Designing a nanobody against a Phaeodactylibacter DUF4326 protein

The target is a DUF4326 domain-containing protein from Phaeodactylibacter sp.: MPKRIHRKTRYTKLPEGAVLVTRGSRWGNPFRLVEHGGEYTREESIRLYREYIIKKIREEPERYDLSLLRGKDLACSCKLEELCHGDVLLELANGPAFA

The starting nanobody, numbered sequentially along its chain, is: QVQLQESGGGLVQSGGSLRLSCAASRNIIFFYAMGWYRQAPGNQRELVASIDVFGRANYVDSVKGRFTISRDIAENTVYLQMNSLNPEDTAVYYCKGRSFLRGRMSDYWGKGTQVTVSS

Folding the sequences together gives this model.
Amino acid sequence: MPKRIHRKTRYTKLPEGAVLVTRGSRWGNPFRLVEHGGEYTREESIRLYREYIIKKIREEPERYDLSLLRGKDLACSCKLEELCHGDVLLELANGPAFA
Amino acid sequence: QVQLQESGGGLVQSGGSLRLSCAASRNIIFFYAMGWYRQAPGNQRELVASIDVFGRANYVDSVKGRFTISRDIAENTVYLQMNSLNPEDTAVYYCKGRSFLRGRMSDYWGKGTQVTVSS
Repeated sequence: MPKRIHRKTRYTKLPEGAVLVTRGSRWGNPFRLVEHGGEYTREESIRLYREYIIKKIREEPERYDLSLLRGKDLACSCKLEELCHGDVLLELANGPAFA
Repeated sequence: QVQLQESGGGLVQSGGSLRLSCAASRNIIFFYAMGWYRQAPGNQRELVASIDVFGRANYVDSVKGRFTISRDIAENTVYLQMNSLNPEDTAVYYCKGRSFLRGRMSDYWGKGTQVTVSS
């Protein structure tokens, strides 16, 4: 099952097939946390990211193609015990059928 | 404690319309998908319509062209507009929400609202 990978530093080697979803990628979260010099609590940031990325996927599907993420581990700088935008991406790319 | 509450059911004549509402106790963006099921006496509960987080709707064949699912994120509500109703649409209608976060799938059901279509 695809999962989040905690990347302690930018020099950490990633497993083959893992995808970076950090700020430098198209998947990055622009809603920076207060603890990182931004304006948002973690809850606010993730809520805003969810709305933001859903809109991006709808409006620019070739650029924000979820098939690029489906079935792949996603690497970010967030600790695994904390919710982050990577969890939103895992949900959107791999969510089970509704039925 | 996520709660879903349906409303808008009732008695209507064949050919009529009803609009069902499903109010959620938290922001519906929490659900990656929501939908409507129905259950007639003696039958299994069956999917009627669903809407995903991207706003994409899906319908069973028997309601296509007559029913429309929609949502209002600001009001935390999902709707089912039911037009051209016939007696075969008589059932209890249930709202369902599904979350899938950090590998945890959870289903949430409303209590249901009765729709009765008379001939």

Every structure and outcome here comes from computation rather than measurement.

The first design makes the replacement F54R in the binder's CDR2, and its predicted affinity is lower than that of the parent sequence. Phe54 lies against the target's Ile54, Ile57, Arg58, Leu66 and Leu92, a mostly hydrophobic patch. With arginine, the complex cannot be modelled reliably. The patch probably prefers a nonpolar ring to a charged side chain, particularly with the target's positive Arg58 alongside.

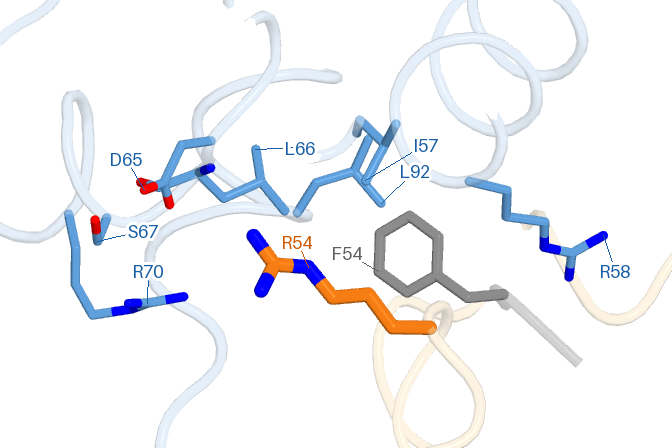
F54R, with the old side chain in gray, the new one in orange and target residues, including Ile57, Arg58, Leu66 and Leu92, in blue. Only one of the repeated predictions is pictured each time, with dashes for its possible hydrogen bonds; a bond that most other predictions lack is treated as absent in the text.

R102P, in CDR3, is predicted to make the nanobody bind worse. Although the binder's Arg102 sits near a like charge, the target's Arg4, it forms a salt bridge with Asp87, hydrogen bonds to the backbone of Leu80 and rests against Leu83. Proline can supply neither polar interaction and also restricts the loop's backbone. Either could explain why the variant has no dependable placement on the target.

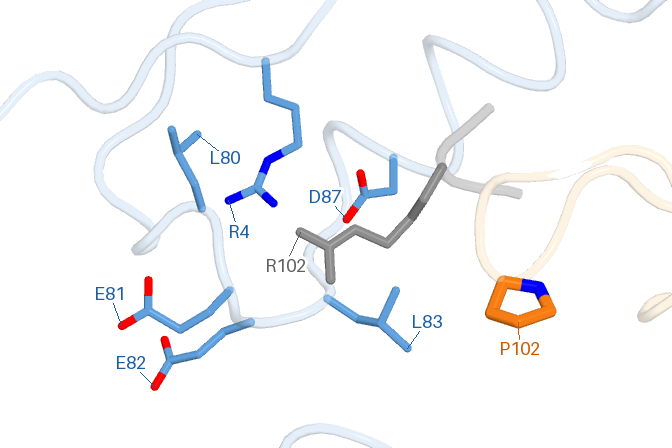
R102P, laid onto the parent's pose, near the target's Arg4, Leu80, Leu83 and Asp87.

The I29D/R102S variant comes next, and its predicted binding is judged worse. In CDR1, Ile29 touches the target's Ile54 and hydrogen bonds through its backbone to Arg50. Aspartate puts a charge in place of that hydrophobic side chain, while serine at 102 is short and uncharged, with no way to make the salt bridge to the target's Asp87. The modelled arrangement is uncertain, and the two effects cannot be separated.

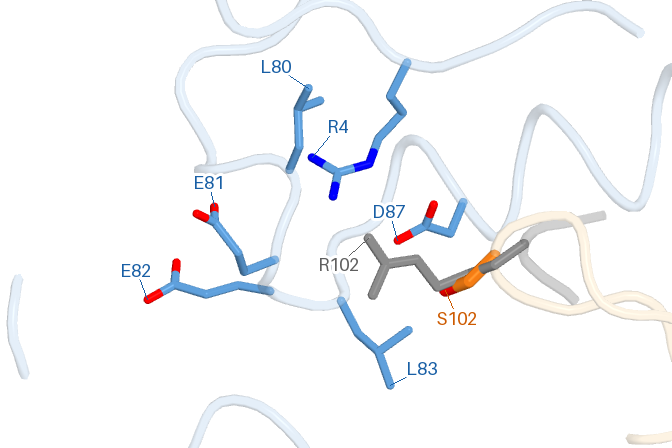
The R102S replacement near the target's Arg4, Leu80, Leu83 and Asp87.

If F54Y is made, the binder is expected to bind worse. Tyrosine keeps the ring that meets the target's Ile57, Leu66 and Leu92 and adds only a hydroxyl, yet no convincing complex emerges. Taken with the arginine result, this suggests that the patch has little room or tolerance for a polar tip.

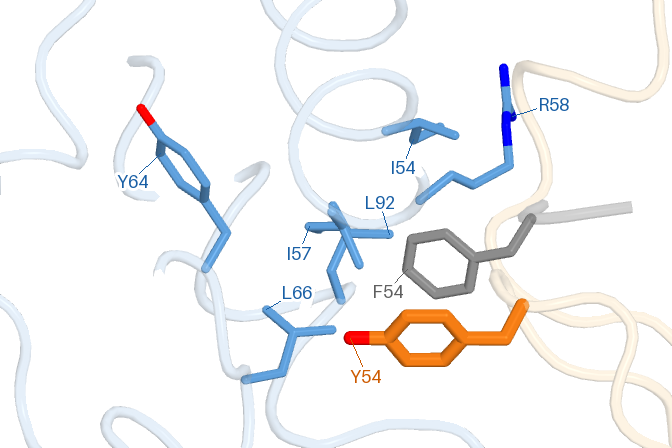
F54Y among the target's Ile54, Ile57, Arg58, Tyr64, Leu66 and Leu92.

G35P, at the end of CDR1, destabilizes the modelled complex. Gly35 only grazes the target's Phe98, and the proline variant cannot be placed with confidence. So light a contact explains little. Proline may instead distort the nanobody's own strand or crowd the space that the target's ring occupies.

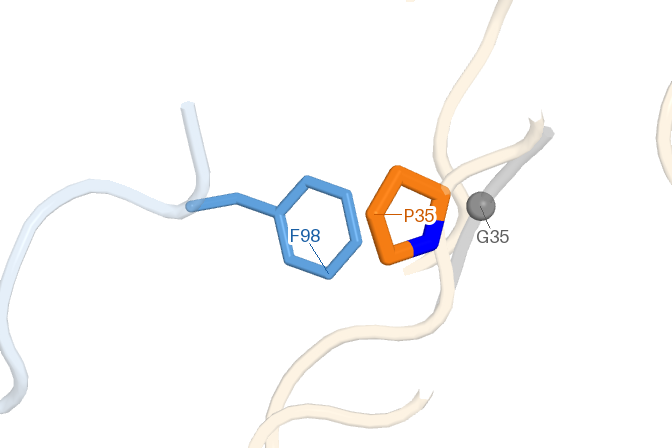
G35P, laid onto the parent's pose, beside the target's Phe98.

With F30D, also in CDR1, predicted affinity is higher. Phe30 makes only glancing contact with the target's Arg50, and Asp30 is similarly peripheral, brushing Arg50 and Glu91. A negative charge near the arginine may help, as may removing a little-used hydrophobic ring, but the contacts show no clear cause. F30D becomes part of the parent sequence.

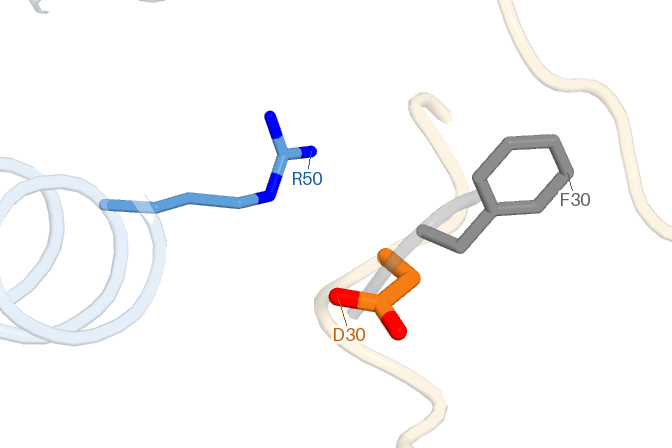
F30D near the target's Arg50.

Y32R is predicted to make the binder hold the target less well. In the parent, CDR1's Tyr32 lies against the target's Gly95 and Pro96 and hydrogen bonds to the backbone of Gly95. Arginine can donate hydrogen bonds too, but its variant yields no trustworthy pose. A flat ring probably suits this stretch of target loop better than a flexible, charged chain.

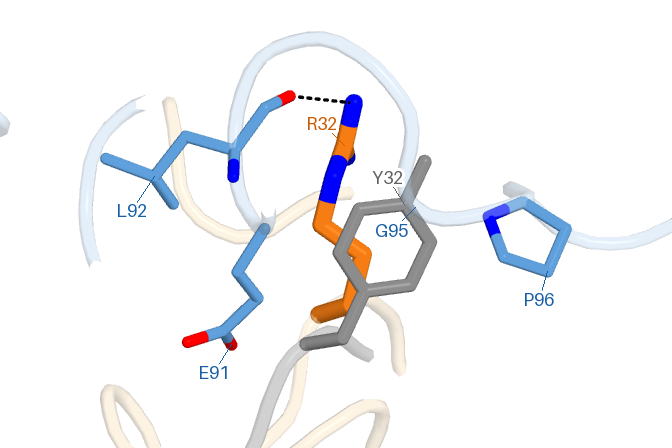
Y32R beside the target's Glu91, Leu92, Gly95 and Pro96.

The next design combines A33I/G55E, and its computed binding is better. In CDR1, Ala33 touches the target's Phe98, whereas the larger Ile33 reaches Ala97 as well. In CDR2, Gly55 has no consistent partner, but Glu55 lies against the target's oppositely charged Arg58. The binder's Arg98 also gains a hydrogen bond to the backbone of the target's Pro96. Fuller packing and charge complementarity are both plausible contributors, though this comparison cannot divide the credit. Both replacements are carried forward.

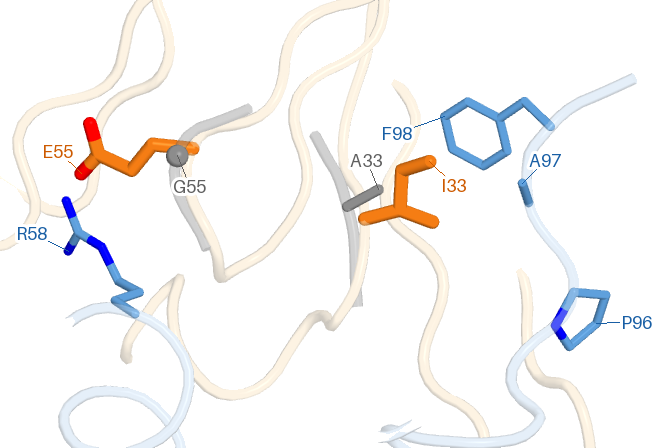
A33I/G55E with the target's Arg58, Pro96, Ala97 and Phe98.

If R98Q is made in CDR3, the binder is expected to bind far worse. The binder's Arg98 hydrogen bonds to the backbone of the target's Pro96 and Ala97 while lying against Phe98. With glutamine, the model settles on no reliable complex. Glutamine is polar but shorter and neutral, so the site seems to need arginine's reach and its broad, hydrogen-donating guanidinium group.

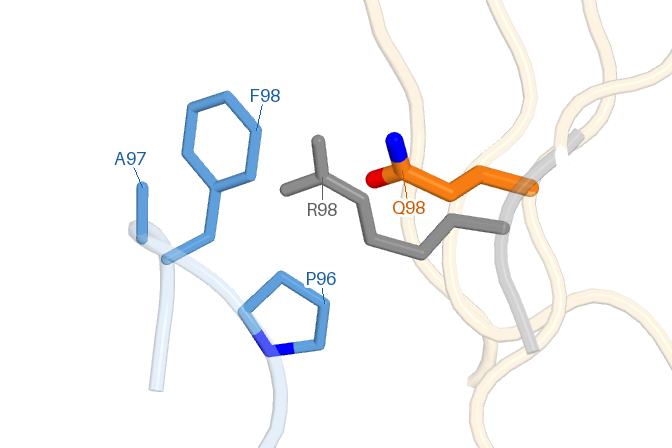
R98Q next to the target's Pro96, Ala97 and Phe98.

I33F greatly destabilizes the predicted complex. Ile33 fits against the target's Ala97 and Phe98, but with phenylalanine the binder's position becomes uncertain. Both side chains are hydrophobic, so shape is the likely problem: a rigid ring may be too bulky for this space.

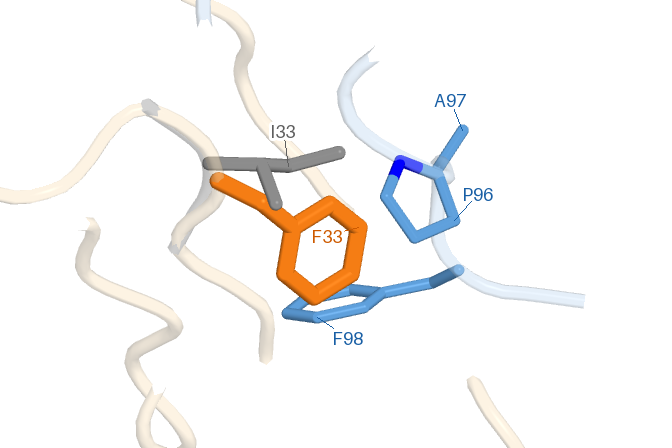
I33F, laid onto the parent's pose, by the target's Pro96, Ala97 and Phe98.

For I29L/R102L, predicted affinity is far lower. Leu29 only skims the target's Arg50 and Ile54, without the backbone hydrogen bond that Ile29 makes. Leu102 keeps contact with the target's Leu83 but gives up the Asp87 salt bridge and the Leu80 hydrogen bond. Elsewhere, the binder's Ile33 loses the target's Ala97, and its Arg98 loses the bond to Pro96. Neither replacement can be blamed alone, but the result fits the idea that position 102 needs arginine's polar interactions.

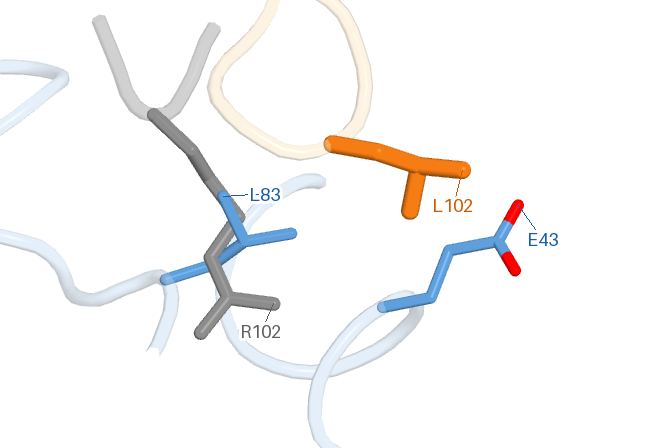
R102L, with the old binder laid onto the new pose, near the target's Glu43 and Leu83.

K96I, at the base of CDR3, is predicted to make the nanobody bind far better. Both Lys96 in the parent and the new Ile96 sit against the target's Phe98, so the partner is unchanged. Isoleucine probably gives the ring a better hydrophobic neighbor and avoids the cost of partly burying a charge. The binder's Phe100 also gains a backbone hydrogen bond to the target's Glu91, which suggests that the loop settles differently. K96I joins the parent sequence.

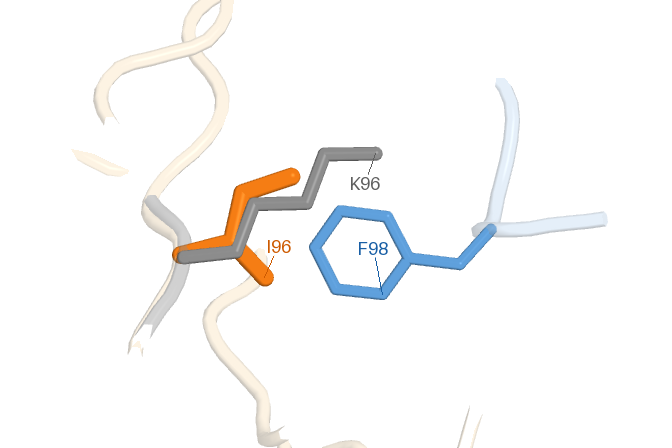
K96I beside the target's Phe98.

I33A restores the starting residue at that position, and its predicted binding is judged far worse. Alanine still touches the target's Phe98 but no longer reaches Ala97. The binder's Phe54 loses the target's Leu92 and its Arg98 loses the bond to Pro96, losses evidently not offset by a new bond from Tyr32 to the target's Gly95 backbone. Because Glu55 stays in place, this design shows that Ile33 matters in its own right in the current parent. Alanine appears too small here and phenylalanine too large.

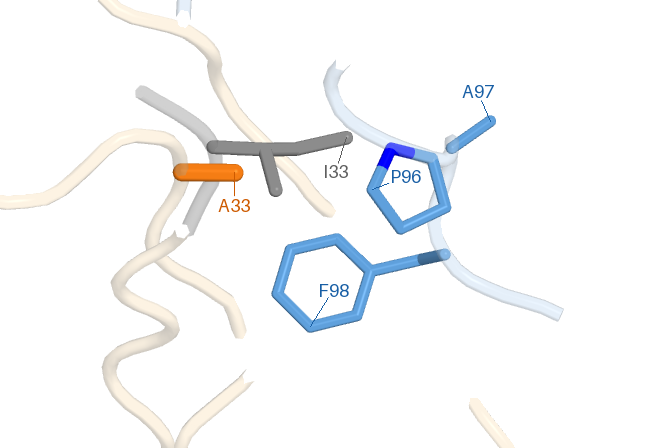
I33A by the target's Pro96, Ala97 and Phe98.

If R98G is made, the binder is expected to bind far less tightly. Glycine keeps no consistent contact with the target, so the hydrogen bonds to Pro96 and Ala97 and the packing against Phe98 all disappear. The binder's Tyr32 also loses the target's Glu91 and Gly95, and Ile33 loses Ala97. Arginine may therefore hold the target's C-terminal loop where the neighboring binder residues can meet it, a job that neither glycine nor glutamine seems able to do.

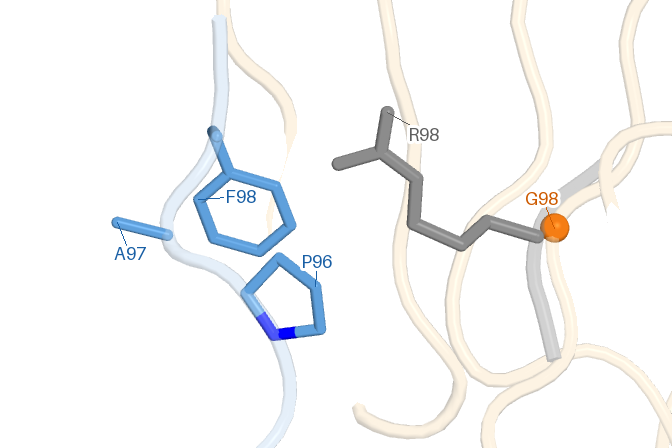
R98G next to the target's Pro96, Ala97 and Phe98.

Y32W strongly destabilizes the modelled complex. Tyr32 now rests against the target's Glu91, Gly95 and Pro96 and hydrogen bonds to the Pro96 backbone. Tryptophan keeps all of this, adding contact with Leu92 and a bond to the Gly95 backbone. However, the binder's Arg98 loses its bond to Pro96, and Phe100 loses its bond to Glu91. The larger ring may gain its own contacts at the expense of CDR3, so a well-connected residue need not mean a better interface.

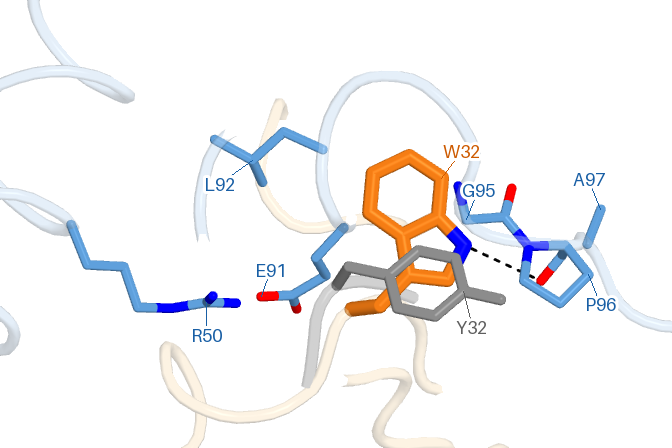
Y32W among the target's Arg50, Glu91, Leu92, Gly95, Pro96 and Ala97.

With Y32V, predicted affinity is far lower. Valine touches only the target's Glu91, giving up the contacts with Gly95 and Pro96 and the hydrogen bond. The binder's Met105 picks up contact with Pro96, but Ile29 loses the target's Glu51 and Phe100 loses its bond to Glu91. Valine is probably too short to cover the surface that tyrosine spans.

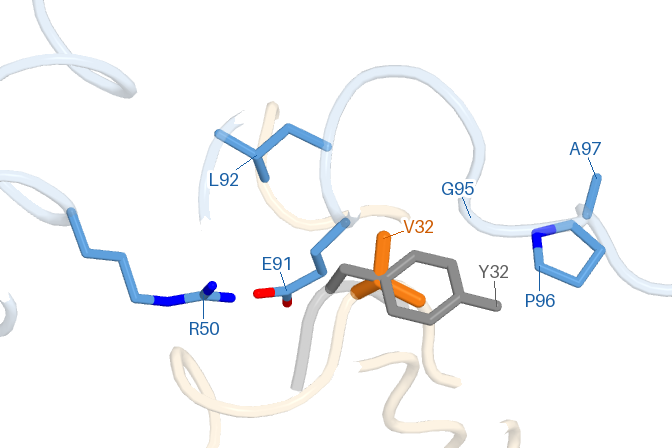
Y32V among the target's Arg50, Glu91, Leu92, Gly95, Pro96 and Ala97.

Y32M is predicted to make the nanobody bind far worse. Methionine meets the target's Leu92 instead of tyrosine's partners and forms no hydrogen bond. The binder's Met105 again reaches the target's Pro96, but Ile33 loses Ala97, Tyr37 loses Phe98 and Arg98 loses its Pro96 bond. Taken together, the replacements at 32 suggest a need for a hydrogen-bonding aromatic side chain of about tyrosine's size.

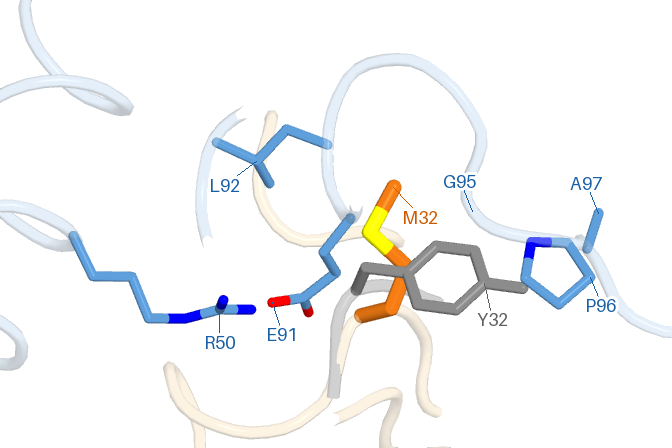
Y32M among the target's Arg50, Glu91, Leu92, Gly95, Pro96 and Ala97.

The best design overall carries F30D/A33I/G55E/K96I. It is predicted to bind far better than the starting nanobody, with a confidently modelled interface, and its sequence is: QVQLQESGGGLVQSGGSLRLSCAASRNIIDFYIMGWYRQAPGNQRELVASIDVFERANYVDSVKGRFTISRDIAENTVYLQMNSLNPEDTAVYYCIGRSFLRGRMSDYWGKGTQVTVSS

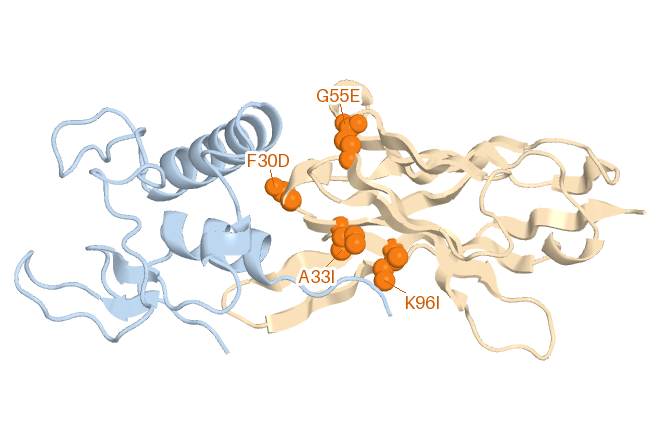
The whole final complex, with the target in pale blue, the binder in pale orange and the side chains that differ from the start as orange spheres.

The predictions favor a binder that surrounds the target's Phe98 with closely fitting, largely nonpolar side chains. Isoleucines at binder positions 33 and 96 do this, alongside Ser50 and the framework's Tyr37 and Leu47. The neighboring target backbone calls for hydrogen bonds, supplied by the binder's Tyr32 and Arg98 at Pro96 and Ala97, and by the backbone of Phe100 at Glu91.

Beyond that loop, the models favor phenylalanine at binder position 54 for the patch around the target's Ile57, Leu66 and Leu92, and arginine at 102 for the target's Asp87 and Leu80 backbone. Aspartate is preferred to phenylalanine at 30. Glu55 forms a salt bridge with the target's Arg58 in the best design, and Ile29 bonds through its backbone to the target's Arg50, though neither position is tested alone.

The predictions argue against a polar or charged tip at binder position 54, proline at 35, lysine at 96, and giving up either Arg98 or Arg102. At 32 and 33, both larger and smaller side chains fare worse, so the favored choices are those that fill the space while leaving neighboring hydrogen bonds intact.